The target is the FAD assembly factor SdhE from Paracoccus.

Target sequence: METPENRLKRLRMRSWRRGMKEMDLILGPFADAELAGLTDALLADYEQLLAENDQDLYRWIVARSRHEAAGPEALSALLDRIAASAFGRFGPDDRHFTNMPAKTRAD

Starting minibinder sequence: SPSEAEFERLIEEVIRKVKAEDVLEAARALRDRVLEYRREGKLSEENLRRFVDVFRRYLEKYRSVPEEEKELFIIAMLYNLFTFLDELVAEQ

The two are predicted to dock like this:
């Protein structure tokens, strides 16, 4: 029986070792930051997600950049979470100008 | 409108820079969504100006992004701009 720690280590390795560089940059940092905090149900969904083709995963995740749900319904919540995590890392340095009032500006 | 003209210039710049079909599709979807909200009266000139200001700031940052990360930066920009657009429309 695989220990929880070994399961997480295996899943992190599979997340970083895709065949597509974009998918490494999306899944790797997500796994490092988030996998340990997933419920058992979400972790099982993540294992299912990792079995998918990288081109399909990329297409499904990129669809979230236009607020469309793509891919299997069972993976939808996880795909949403992955997209939010990944795209927050590559956004502007100060997200306050996107949806929060400026606290220190003389506007 | 001046804000519509500026939006068109910015989104055309993004479309010219992007080669991956799924990312082009996302850029075109943003363009269509903004214009549709304008036709429907759901996005005021002031809110479009606020949207365009954020969009411009993203593109300024784009110039400093390492080449191998530029496509993911565009995807992230589009994701965040769609979120901001939806927030602006919801305020009305």
């Amino acid at each position: 029986m695989e220990t929880p720690e070994n399961r997480l280590k295996r899943l992190r390795m599979r997340s970083w070792r895709r065949g597509m560089k974009e998918m490494d940059l999306i899944l790797g940092p997500f796994a490092d930051a988030e996998l340990a905090g997933l419920t058992d149900a979400l972790l099982a969904d993540y294992e299912q997600l990792l079995a998918e083709n990288d081109q399909d995963l990329y297409r499904w995740i990129v669809a979230r950049s236009r607020h469309e749900a793509a891919g299997p319904e069972a993976l939808s919540a996880l795909l949403d979470r992955i997209a939010a995590s990944a795209f927050g890392r590559f956004g502007p340095d100060d997200r306050h100008f996107t949806n929060m009032p400026a606290k220190t500006r003389a506007d | 409108s001046p804000s519509e003209a500026e939006f068109e210039r910015l989104i055309e710049e993004v479309i010219r820079k992007v080669k991956a079909e799924d990312v082009l599709e996302a850029a075109r979807a943003l363009r269509d969504r903004v214009l549709e909200y304008r036709r429907e009266g759901k996005l005021s000139e002031e809110n479009l100006r606020r949207f365009v200001d954020v969009f411009r700031r993203y593109l300024e940052k784009y110039r400093s992004v390492p080449e191998e990360e530029k496509e993911l930066f565009i995807i992230a920009m589009l994701y965040n701009l769609f979120t901001f657009l939806d927030e602006l429309v919801a305020e009305q």

All structures and outcomes described here are computed rather than measured, and real binding may differ.

The verdict on the binder swap F73I is greatly reduced predicted binding. In the starting design, F73 on helix 4 rests against target F90. With isoleucine the binder cannot be placed reliably, which suggests that a smaller, branched side chain is a poor substitute for the ring.

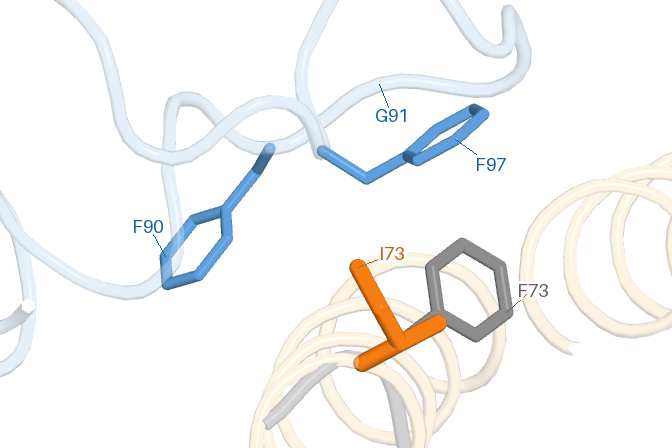
F73I, with the old side chain in gray, the new one in orange, and target F90, G91 and F97 in blue. Each close-up shows one of several predicted models, with close polar atoms joined by dashes; the discussion ignores those that don't recur across predictions.

Y58I is worth a look, because it is predicted to impair binding severely. Binder Y58, on helix 3, lies against target loop residues G91 and P92, and the variant has no dependable bound position. A flat ring probably covers this glycine and proline surface better than isoleucine can.

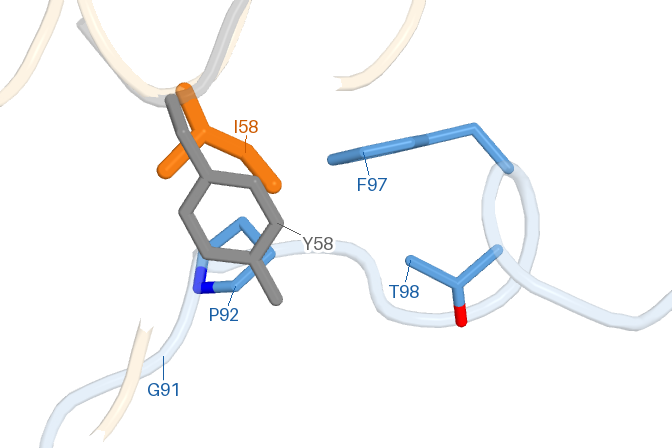
Y58I laid onto the earlier design's pose, with target G91, P92, F97 and T98.

As for A20R/E91Q, the binder ends up with better predicted binding. Its loop residue R20 reaches target Y58, where alanine had no steady contact, and binder V23 now meets target V62. Position 91 on helix 4 has no lasting partner before or after. Neither swap can be credited alone, and both enter the running best.

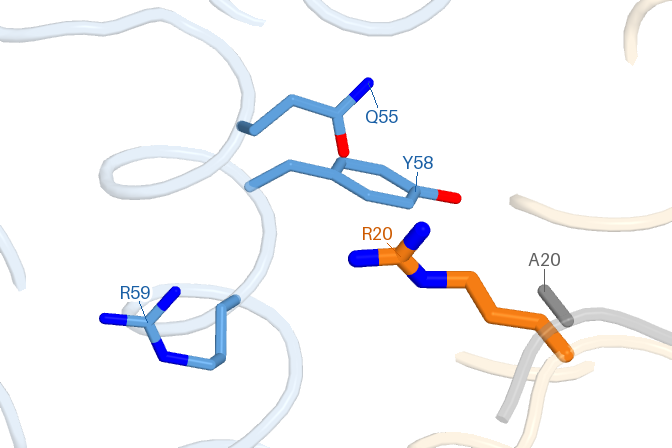
A20R with target Q55, Y58 and R59.

For V65A/F82L, the verdict is a large drop in predicted binding. Binder F82 on helix 4 leans on target R66 and H67, whereas loop residue V65 has no steady contact. The variant finds no clear docking position. Losing the ring is a plausible cause, though an effect on the binder's loop cannot be excluded.

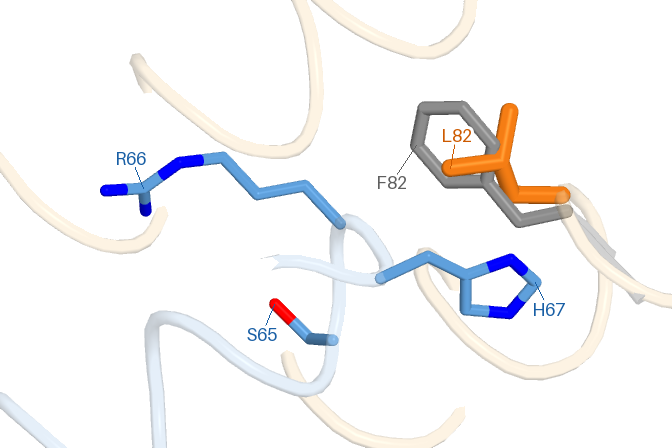
F82L laid onto the earlier design's pose, with target S65, R66 and H67.

V54Y/K61R merits a look, because it improves modelled binding. On helix 3, Y54 reaches target P92, which valine did not. Binder R61 keeps lysine's contact with that proline and adds a hydrogen bond to the backbone of target G91. The pair may hold this target loop more fully, and both swaps join the running best.

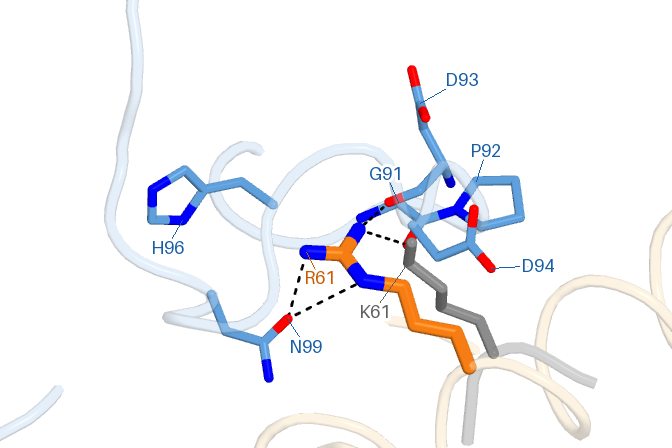
K61R with target G91, P92, D93 and D94.

As for A26S, the binder is expected to bind far better. Alanine on helix 2 only grazes target S65 and R66, while serine hydrogen-bonds to both and sits against R66. Binder E25 also gains a salt bridge to target R66, although it nears the like-charged target E68. A small hydroxyl group seems well matched to this polar patch, and A26S is carried forward.

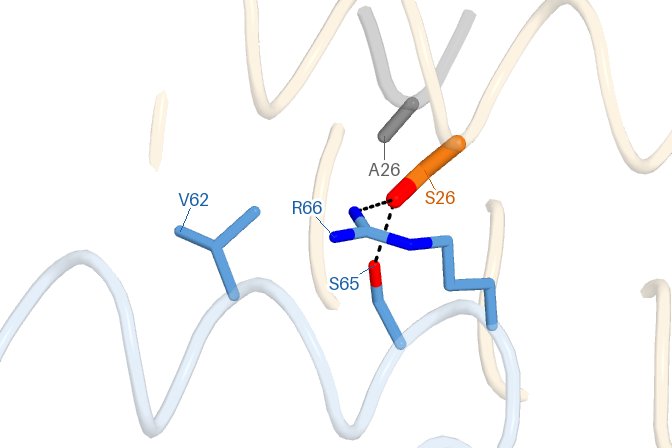
A26S with target V62, S65 and R66.

The verdict on Y58F/L72A is much weaker predicted binding. Binder F58 still covers target G91 and P92 but lacks the hydrogen bond that tyrosine makes to the target F90 backbone in the running best. On helix 4, L72 contacts target L25, I26 and F90, whereas alanine meets only F97. The binder shifts, and either the missing hydroxyl or the lost hydrophobic bulk could be responsible.

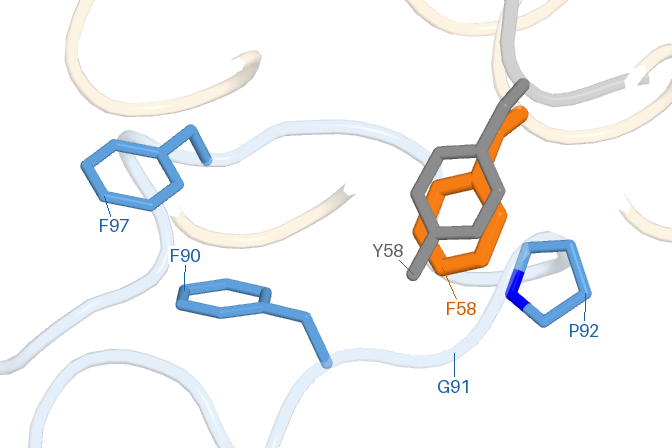
Y58F with target F90, G91, P92 and F97.

Y79Q deserves attention, because it sharply impairs computed binding. Y79 on helix 4 lies against target S65, H67 and F87. Glutamine retains S65 and F87, with a backbone-to-backbone hydrogen bond to S65, but loses H67. Binder E71 also stops resting on target Y58. The new bond apparently cannot make up for the ring's broad surface.

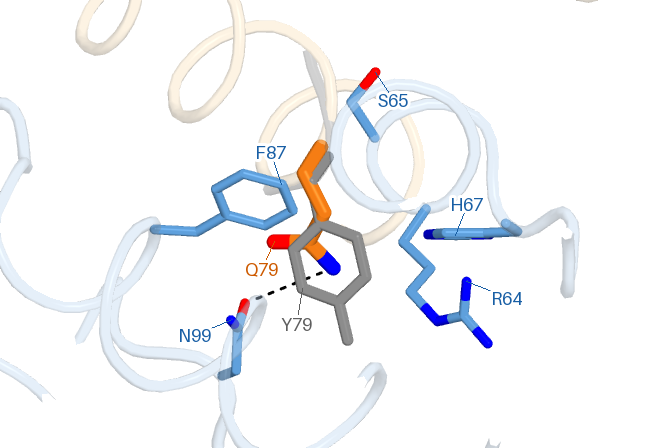
Y79Q with target R64, S65, H67 and F87.

With Y58T/E71W, the binder ends up binding worse in the prediction. Threonine gives up the hold of binder Y58 on target F90, G91 and P92. On helix 4, tryptophan replaces a glutamate that hydrogen-bonds to target Y58 near the like-charged E22, and it spreads across target E22, L25, I26 and Y58. The pose moves, and binder R20 forms a salt bridge with target E22. These gains may partly offset the lost tyrosine, but the swaps are not separated.

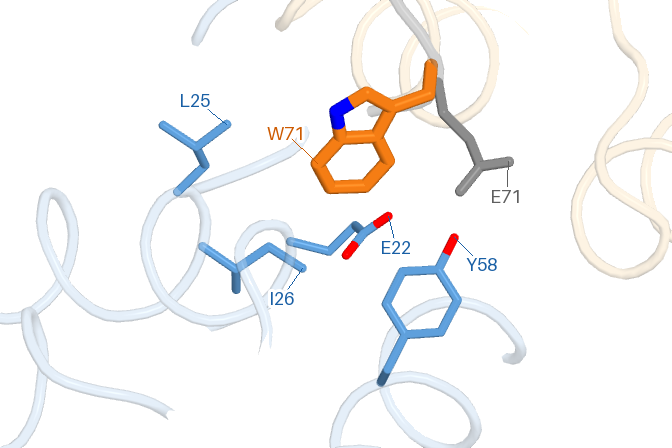
E71W with target E22, L25, I26 and Y58.

The verdict on R20G is essentially unchanged predicted binding. Glycine loses arginine's hydrogen bond to target Q55 and its contact with target Y58, while binder D22 picks up target R59 amid other rearrangements. The arginine therefore seems dispensable in this background, although it stays in the running best.

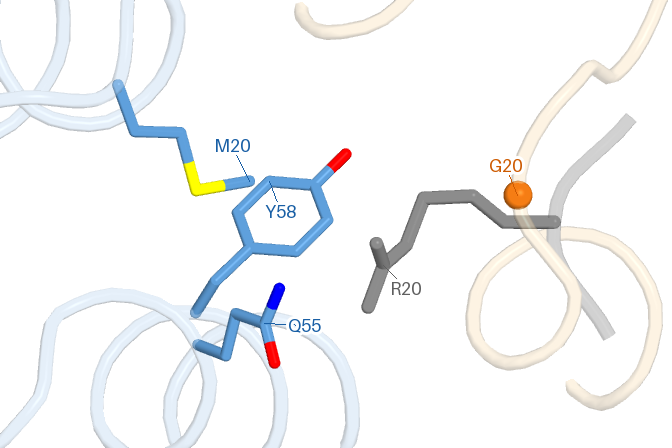
R20G with target M20, Q55 and Y58.

A76L is worth examining, because it greatly weakens modelled binding. A76 on helix 4 nestles against target F87 and F90. Leucine keeps both and adds target A86, but the binder moves and its L72 parts from target F90. The space probably suits a small side chain, with extra bulk displacing neighboring contacts.

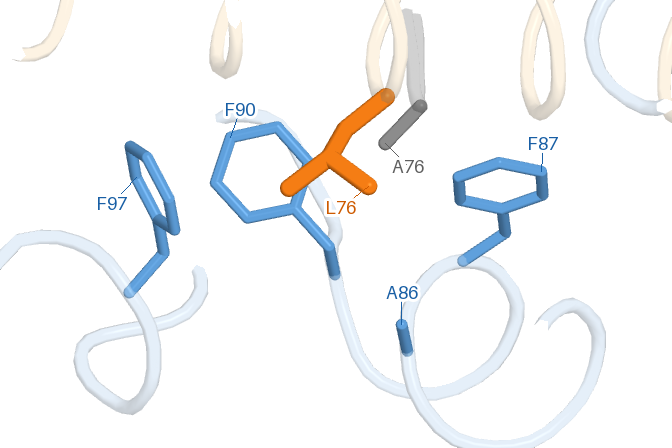
A76L with target A86, F87, F90 and F97.

As for T83I, the binder is predicted to bind far worse. T83 on helix 4 hydrogen-bonds to target H67, which an isoleucine side chain cannot do. No reliable complex emerges, so the importance of that bond is inferred from the old contact alone.

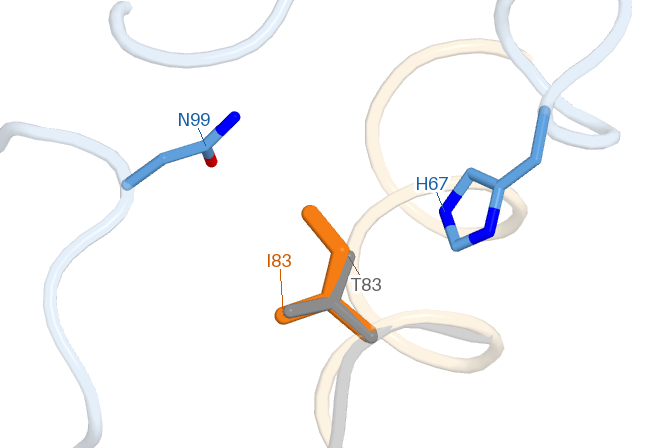
T83I laid onto the earlier design's pose, with target H67 and N99.

For E71Y, the verdict is a steep fall in expected binding. The swap removes a negative charge near target E22, but also the hydrogen bond and packing with target Y58, and tyrosine finds no steady partner. Binder R20 loses target Q55 and Y58 too. Any relief of repulsion seems outweighed by these losses, and unlike tryptophan in the earlier pair, this ring does not reach the nearby hydrophobic patch.

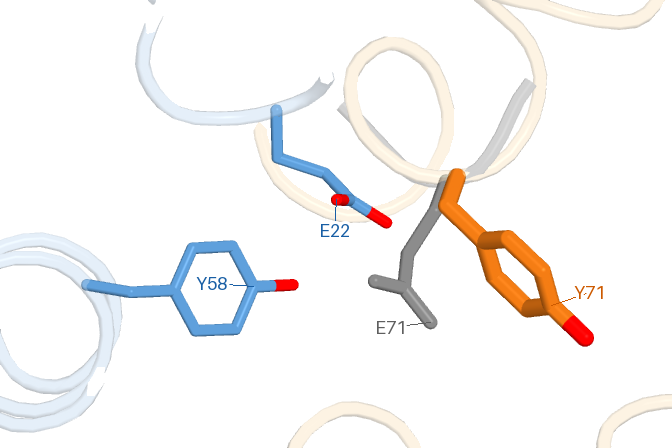
E71Y with target E22 and Y58.

Y54A/Y79F is of interest, because it strongly impairs predicted binding. Alanine at binder position 54 loses target P92. Binder F79 keeps target F87 but trades S65 and H67 for L25 and I26 as the pose changes, and binder Y58 loses its bond to the target F90 backbone. The Y79 hydroxyl may favor the more polar location, but Y54A could also contribute to the decline.

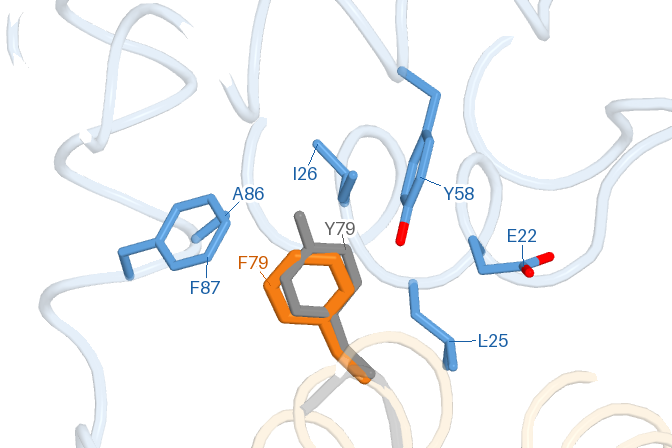
Y79F, with the old binder laid onto the new pose, beside target L25, I26, Y58 and F87.

As for L78Q/D86P, the binder ends up with much poorer computed binding. On helix 4, L78 and D86 only brush target S65 and H67, respectively, and neither replacement holds a contact. Such marginal contacts hardly explain the result. Proline may disrupt the helix, or glutamine the binder's own packing, which would fit the distant loss of target contacts by binder R20 and D22.

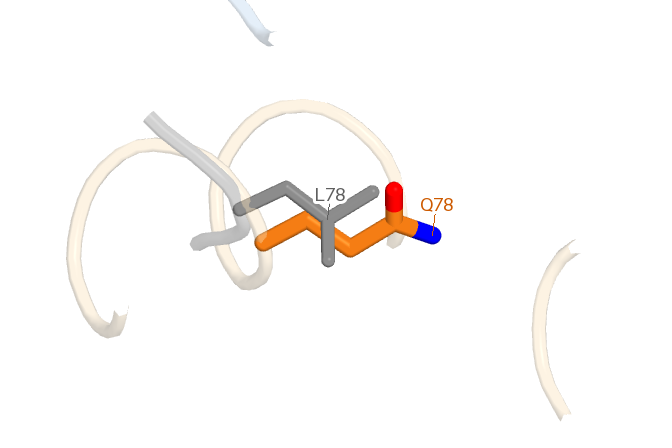
L78Q, with no target residue close enough to be drawn.

The verdict on A76W is greatly reduced predicted binding. Tryptophan keeps alanine's partners, target F87 and F90, adds F97, and hydrogen-bonds to the F87 backbone. Yet, as with leucine, the binder shifts and its L72 loses target F90, again suggesting that there is little room at this position.

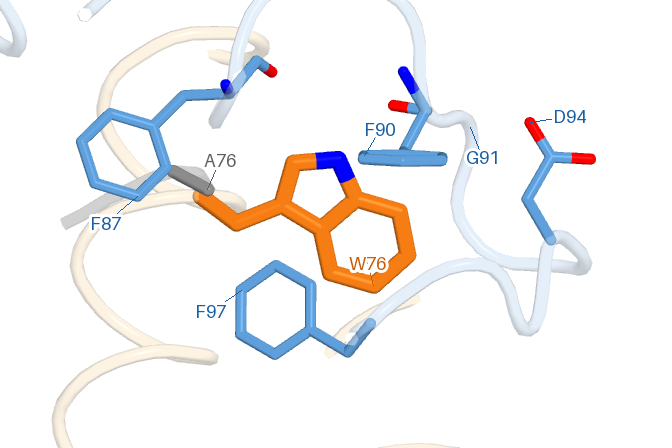
A76W with target F87, F90, G91, D94 and F97.

The best design overall carries A20R/A26S/V54Y/K61R/E91Q. It is predicted to bind far better than the starting design, and its interface is modelled with confidence.

Final sequence: SPSEAEFERLIEEVIRKVKREDVLESARALRDRVLEYRREGKLSEENLRRFVDYFRRYLERYRSVPEEEKELFIIAMLYNLFTFLDELVAQQ

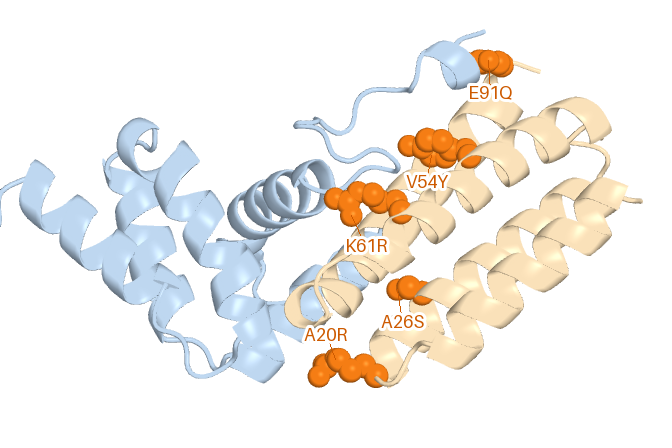
The whole final complex, with the target in pale blue, the binder in pale orange, and the side chains that differ from the start as orange spheres.

The predictions favor a binder whose helix 4 fits closely against the hydrophobic surface formed by target L25, I26, F87 and F90. That means an aromatic ring at binder position 73, a small alanine at 76 and tyrosine at 79, flanked by E71 and T83 hydrogen-bonding to target Y58 and H67, respectively. Binder L72 and F82 also appear worth keeping, though each is changed only alongside another swap.

On helix 3, the predictions favor tyrosine at 58, covering target G91 and P92 and bonding to the F90 backbone. Binder Y54 and R61 are favored as a pair around target P92, with R61 forming a salt bridge to target D94 in the final complex. On helix 2, a small polar serine at 26, bonding to target S65 and R66, gives the clearest predicted gain, while loop position 20 accepts either arginine or glycine.

The changes to avoid are added bulk at binder position 76, loss of the rings at 58, 73 or 79, isoleucine at 83, tyrosine at 71 and probably proline within helix 4. Against this target, new contacts appear to count for little when they come with a shift that breaks the existing fit.